Nanobody designs against an HTH merR-type protein

The target was an HTH merR-type domain-containing protein from Planctomycetota: MRSKPIPSLLTPGRIADQLGVPLPRVLYILSTRPHIRPSARAGCLRLFNNEAVARIRHELNAIDARKGVPHEEQ

The starting nanobody, numbered sequentially along its chain, was: QVQLQESGGGLVQAGGSLRLSCAASGRTDSINYMGWFRQAPGKEREFVAAINIRSGRTNYADSVKGRFTISRDNAKNTVYLQMNSLKPEDTAVYYCAALVELSDDDYKMYWGQGTQVTVSS

Predicted starting complex, target first:
């Protein structure tokens, strides 16, 4: 059996479920960070790869860290 | 194509309560979520609460769980944010947000103009 994974592609709703965050948070990131782009479209659906998911997680973590960390960054 | 009108902001003492309202109008049949974000001066707009319009499922930021409740008027495109046990840290402009499916794969966030909530100690 081959061990090489098939790339997974996710809709914004699946991304929200996978990250454990409400969909509006994911879409806030996608609307305000235009460099995070879909890898493909399946008809009407935007599909994102795991690198985009990681970028979304990173942006959410950065926002959450600013709330709980001293203001030396901002 | 969606307009959001917030109301209910104001000045309140710490420990007090306020209720915010947000009425959606226009092309509201494709709204998937409604909710609230807030923004203090010099900070990024942060998520507060949301409700899934179809399922009624709610989500809250950890900082407001147990103190804030989002609810929806069953027959209307209006949501409420009941804010109890308010703290000075809750001081911010509160923005209503609607997440709208405009066409197949095209989600858009609409924002209200914001309503100021100021919690004095």
């Amino acid at each position: 059996m081959r061990s090489k994974p098939i790339p997974s592609l996710l809709t914004p709703g699946r991304i929200a479920d996978q990250l454990g965050v409400p969909l509006p948070r994911v879409l806030y990131i996608l609307s305000t960070r235009p460099h995070i782009r879909p890898s493909a479209r399946a008809g009407c659906l935007r599909l994102f790869n795991n690198e985009a998911v990681a970028r979304i997680r990173h942006e959410l973590n950065a926002i959450d860290a600013r709330k709980g960390v001293p203001h030396e960054e901002q | 194509q969606v307009q959001l009108q917030e109301s209910g902001g104001g000045l309140v003492q710490a420990g007090g309560s306020l209720r915010l309202s947000c009425a959606a109008s226009g092309r509201t049949d494709s709204i998937n979520y409604m909710g609230w974000f807030r923004q203090a001066p010099g900070k990024e707009r942060e998520f507060v609460a949301a409700i899934n319009i179809r399922s009624g499922r709610t989500n809250y930021a950890d900082s407001v769980k147990g103190r804030f409740t989002i609810s929806r008027d069953n027959a209307k495109n209006t949501v409420y944010l009941q804010m109890n046990s308010l703290k000075p840290e809750d001081t911010a402009v509160y923005y209503c947000a609607a997440l709208v499916e405009l066409s197949d794969d095209d989600y858009k966030m609409y924002w209200g103009q914001g309503t100021q909530v100021t919690v004095s100690s």

All structures and binding outcomes described here were predicted by computer, and none was measured.

1. With D105W in CDR3, the binder's predicted hold on the target stayed about the same. The aspartate had only grazed target L45, and the tryptophan rested against it, but framework F37 lost contact with target P24. The gain and loss may have cancelled, and the starting design remained the running best.

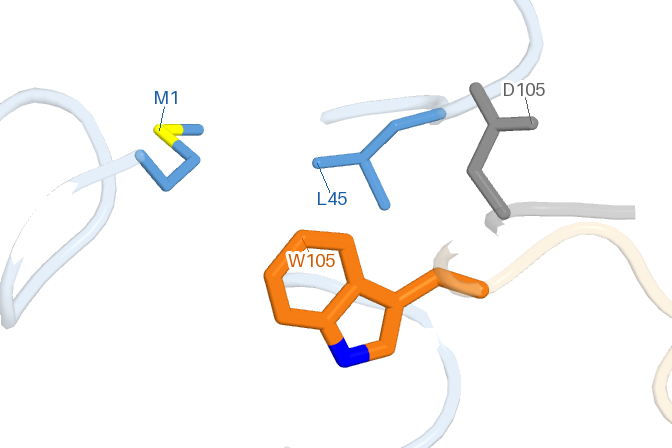
D105W near target M1 and L45, with the old binder laid onto the new pose, the old side chain gray, the new one orange and target residues blue. In every panel, a dashed line is a polar contact in that particular model; the discussion ignores those that don't recur across predictions.

2. N59L/D105Q/Y107W/M109K left the predicted hold far looser than that of the running best. Binder N59, in CDR2, had met target P22, while Y107 and M109, in CDR3, covered target L27. The variant could not be placed reliably. A lysine charge against that nonpolar surface was a plausible culprit, though it was not tested alone.

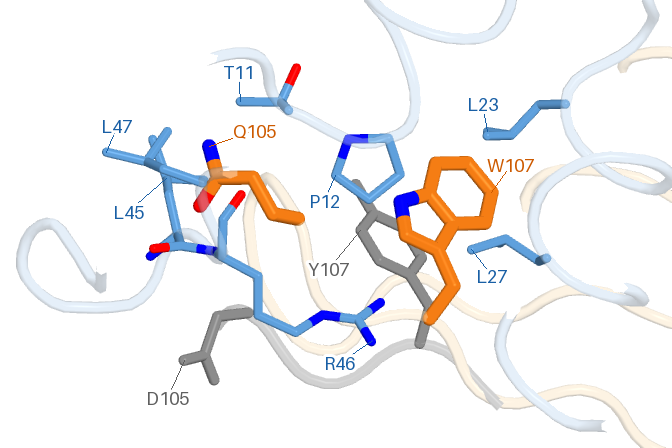
D105Q and Y107W, overlaid on the earlier pose, near target T11, P12, L23, L27, L45, R46 and L47.

3. Versus the running best, Y33K/L99I was predicted to bind worse. Y33, in CDR1, had lain against target L23 and P24, and L99, in CDR3, against target L23 and L27. No dependable pose emerged, so neither the new charge nor the altered branching could be singled out.

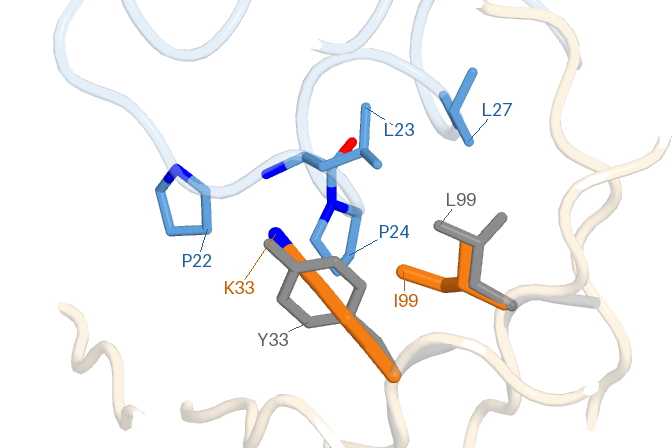
L99I and Y33K, overlaid on the earlier pose, near target P22, L23, P24 and L27.

4. Predicted binding after Y33F was on par with that of the running best. Phenylalanine kept the contacts with target L23 and P24, suggesting that the tyrosine hydroxyl contributed little. The substitution was not kept.

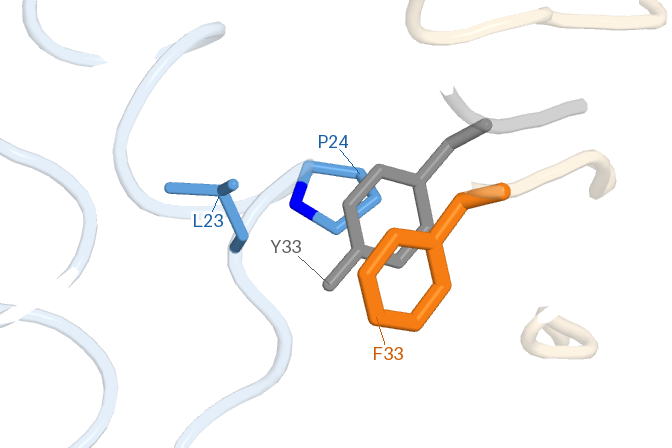
Y33F beside target L23 and P24.

5. When D105H/Y107W was made, predicted binding stayed roughly where it was, and the pair was set aside. The histidine made no lasting contact, while the tryptophan covered target L27 as the tyrosine had. Position 107 apparently had room for a larger ring, so Y107W alone was unlikely to explain design 2.

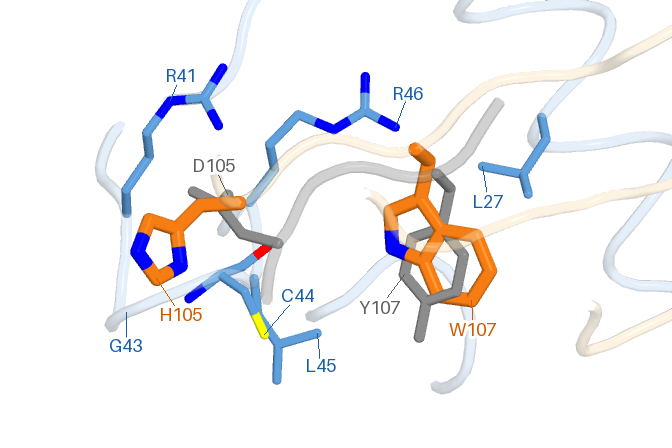
D105H and Y107W with target L27, R41, G43, C44, L45 and R46.

6. With D104Y, the binder was predicted to hold the target more firmly. This CDR3 aspartate had made no stable contact, whereas the tyrosine reached L45 on a target strand. An aromatic ring suits a leucine better than a carboxylate does, which probably explained the gain. This design became the running best.

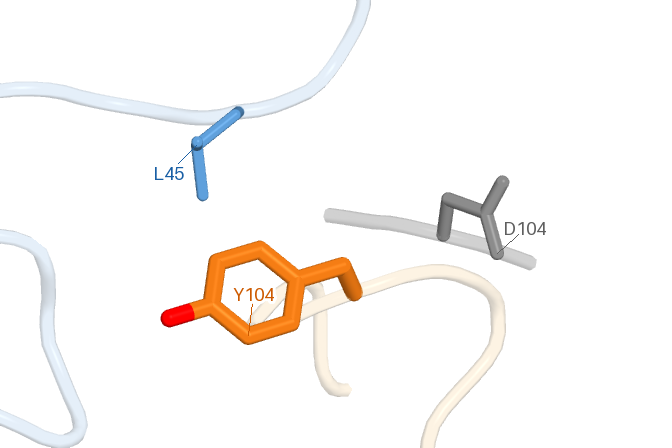
D104Y beside target L45, with the old binder laid onto the new pose.

7. Once D106E was present, the modelled hold loosened sharply. The glutamate touched target C44 just as the aspartate had, but binder M109 lost target L27. The extra methylene may have displaced CDR3 in this background, although the contacts hardly explained so large a drop.

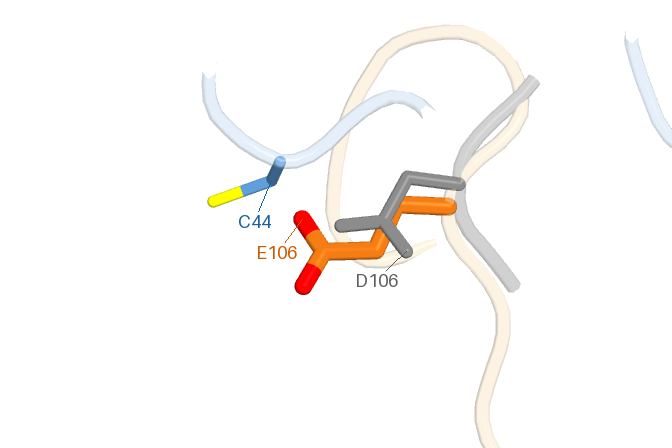
D106E beside target C44.

8. Y107E left the computed hold far looser than that of the running best. The tyrosine had by then been lying across L23 and L27 on a target helix, and the glutamate only brushed them. Binder L99 also lost target P24, and D105 lost a hydrogen bond to the backbone of target G13. Since tryptophan had been tolerated here, these leucines seemed to need a large, mostly nonpolar partner.

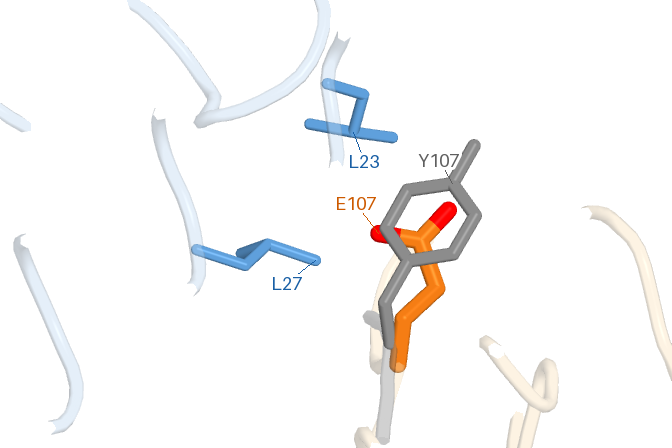
Y107E beside target L23 and L27.

9. Versus the running best, N32A/L99V was predicted to bind better, and both substitutions were carried forward. Position 32, in CDR1, had no persistent target contact before or after. The smaller valine kept target P24 and L27 but gave up L23. The contacts did not explain the gain, which could have come from either substitution.

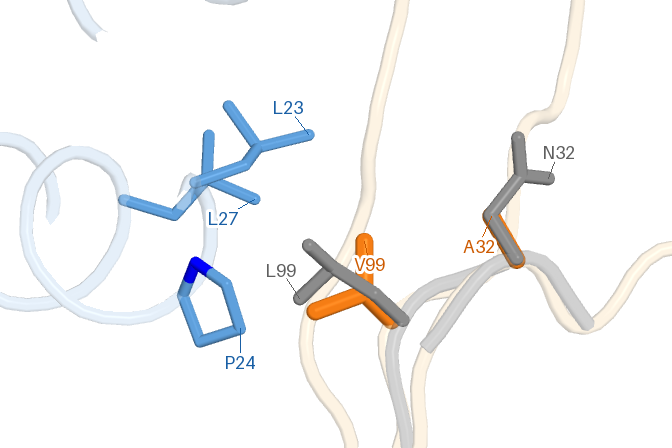
L99V and N32A with target L23, P24 and L27.

10. Predicted binding after D106Y was about equal to that of the running best, which stood. Like the aspartate, the tyrosine leaned on C44 in a target loop, and its ring found no new partner.

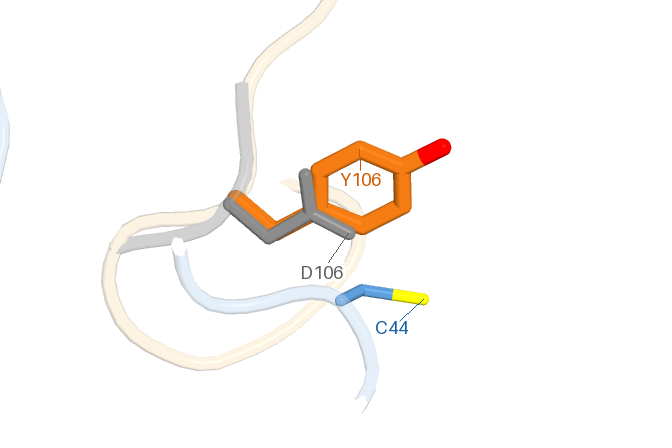
D106Y beside target C44.

11. When D106A was made, predicted binding held level. The alanine touched target C44 and L45, while binder D105 lost its contact with L45. Together with design 10, this suggested that the aspartate's charge mattered little in this pose. The running best was unchanged.

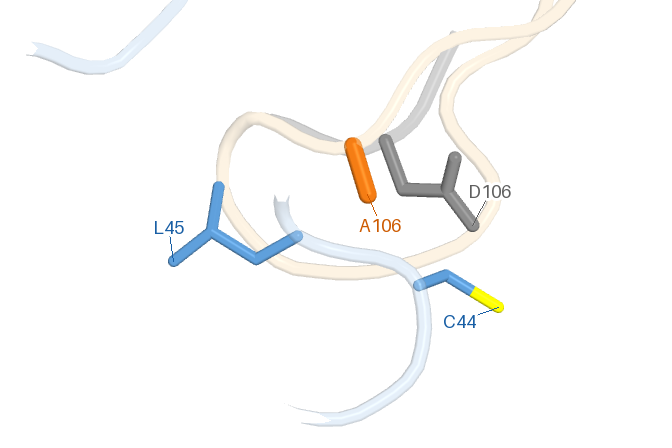
D106A beside target C44 and L45.

12. With N59F/M109F, the binder was predicted to hold the target less firmly. F59 still met target P22, and F109 still met target P24 and L27. Rigid rings may have fitted less well than the side chains they replaced, but the unchanged partners offered no clear explanation.

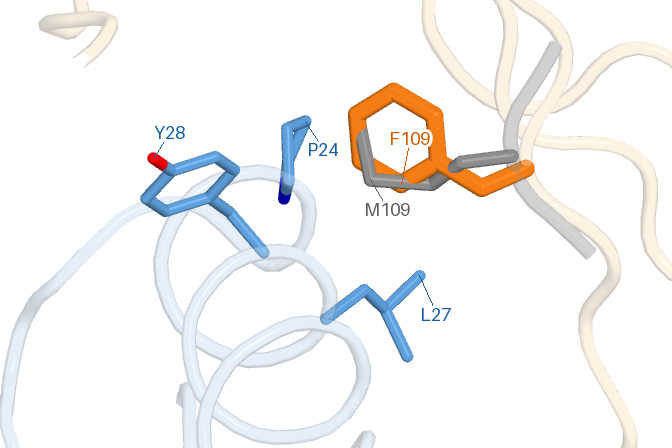
M109F beside target P24, L27 and Y28.

13. With Y33F present, this time on the newer running best, the predicted hold was essentially unchanged. The ring again lay against target L23 and P24, so the hydroxyl still looked dispensable. Tyrosine was retained.

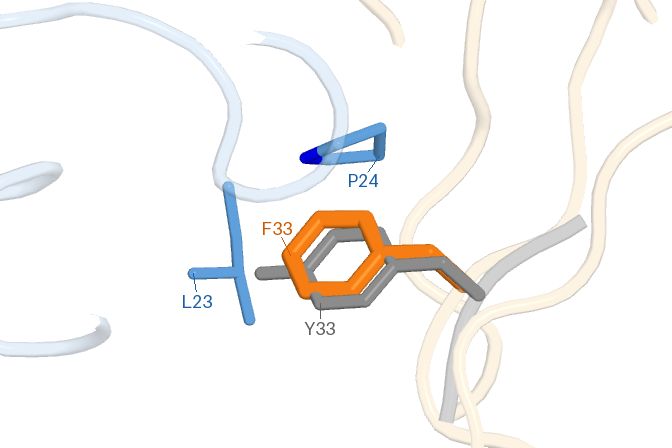
Y33F next to target L23 and P24.

14. I31L/Y33D/L102I/D106E left the predicted hold tighter, and this design became the running best. In CDR1, position 31 still had no regular target contact, and D33 kept target P24 but released L23, which binder V99 picked up. In CDR3, I102 newly reached target C44. E106 left C44 to lie against target P12 and L45, forming a salt bridge with target R46 and a hydrogen bond to its backbone. Binder D105 gave up L45, gaining contact with target G13 and a hydrogen bond to the R14 backbone. These polar contacts plausibly helped, but no substitution could take the credit alone. D106E had been strongly unfavorable in design 7, so its effect probably depended on the surrounding residues.

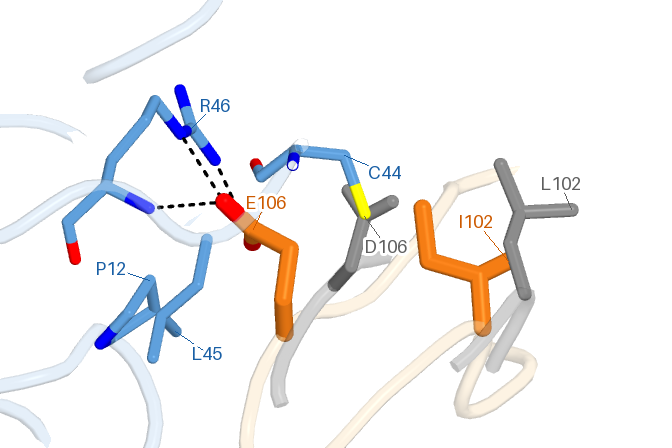
D106E and L102I with target P12, C44, L45 and R46.

15. Versus the running best, V99K/D105T was predicted to bind far worse. V99 had sat against target L23, P24 and L27, and D105 had hydrogen-bonded to target T11 and the backbone of G13 and R14. The variant had no trustworthy pose. Either a charge in the nonpolar patch or removal of the carboxylate could have been responsible.

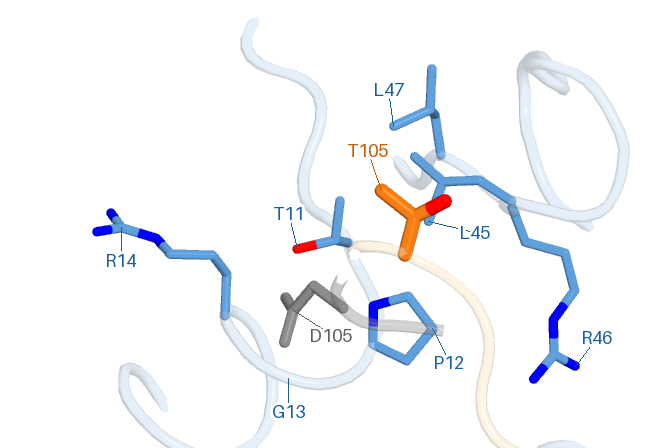
D105T, overlaid on the earlier pose, near target T11, P12, G13, R14, L45, R46 and L47.

16. Predicted binding after D33N/N59R/I102L/D105P was far worse than that of the running best. Binder positions 33, 59 and 102 had touched target P24, P22 and C44, respectively, and the variant's placement was too uncertain to show what became of them. Proline could not reproduce the side-chain hydrogen bonds of D105 and may have distorted CDR3, but the other substitutions could also have contributed.

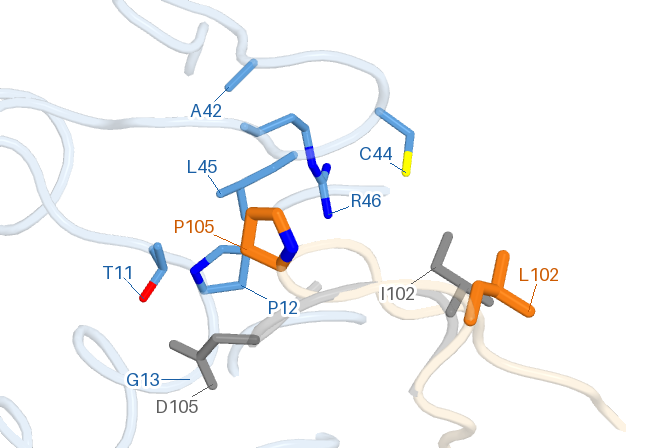
D105P and I102L, overlaid on the earlier pose, near target T11, P12, G13, A42, C44, L45 and R46.

17. When A50V/S103L/Y104I/E106Y was made, predicted binding went down. V50, in CDR2, pressed closer to target P22 and P24, but L103 lost the serine's faint contacts with target C44 and L45, and I104 merely skimmed L45, as the tyrosine by then did. Y106 met target C44 and gave up the glutamate's contacts with P12, L45 and R46. Binder V99 also lost target L23, I102 lost C44, and D105 lost its hydrogen bond to T11. Loss of this network was a likely cause, though not attributable to any one substitution.

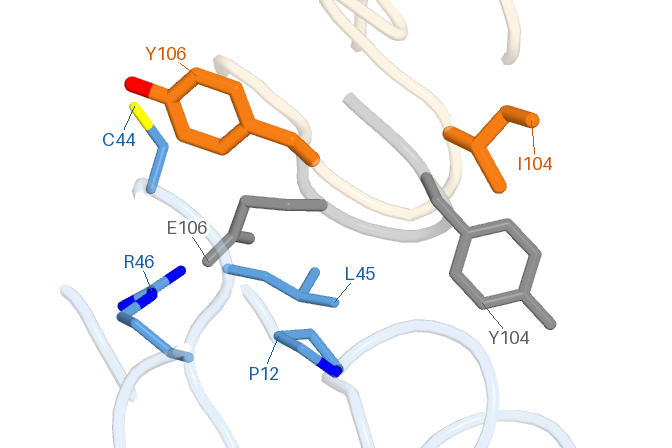
E106Y and Y104I with target P12, C44, L45 and R46.

Design 14 was the best overall. It carried I31L/N32A/Y33D/L99V/L102I/D104Y/D106E, had a confidently modelled interface, and was predicted to bind far better than the starting nanobody.

Its sequence was: QVQLQESGGGLVQAGGSLRLSCAASGRTDSLADMGWFRQAPGKEREFVAAINIRSGRTNYADSVKGRFTISRDNAKNTVYLQMNSLKPEDTAVYYCAAVVEISYDEYKMYWGQGTQVTVSS

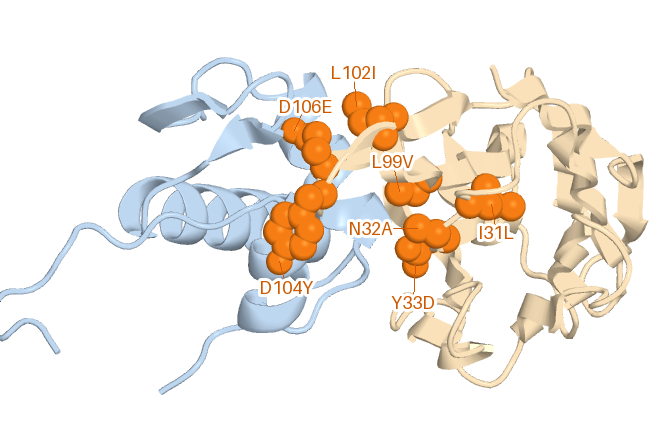
The whole final complex, with the target pale blue, the binder pale orange and side chains that differ from the start as orange spheres.

The predictions favored nonpolar cover for target L23, P24 and L27, supplied by a compact aliphatic residue at binder position 99, an aromatic at 107 and methionine at 109. Position 33 did not need a ring in the final combination. The framework, which was never varied, extended the interface. Binder F37, R45 and W111 surrounded target Y28, F47 met target P22 and R25, and E44 and E46 formed salt bridges with target R33 and K67, respectively.

At the target's loops and strand, the predictions favored isoleucine at binder position 102 against C44 and tyrosine at 104 near L45, although that contact had faded by the end. They also favored acidic residues at 105, facing target T11, G13 and R14, and at 106, facing target R46. Both positions had tolerated uncharged replacements earlier, so this preference seemed specific to the final CDR3 arrangement.

The clearest things to avoid, on these predictions, were glutamate at binder position 107 and D106E without its later companions. Lysine at 33, 99 or 109, facing the target's nonpolar patch, also looked risky, though it was only ever tried alongside other substitutions.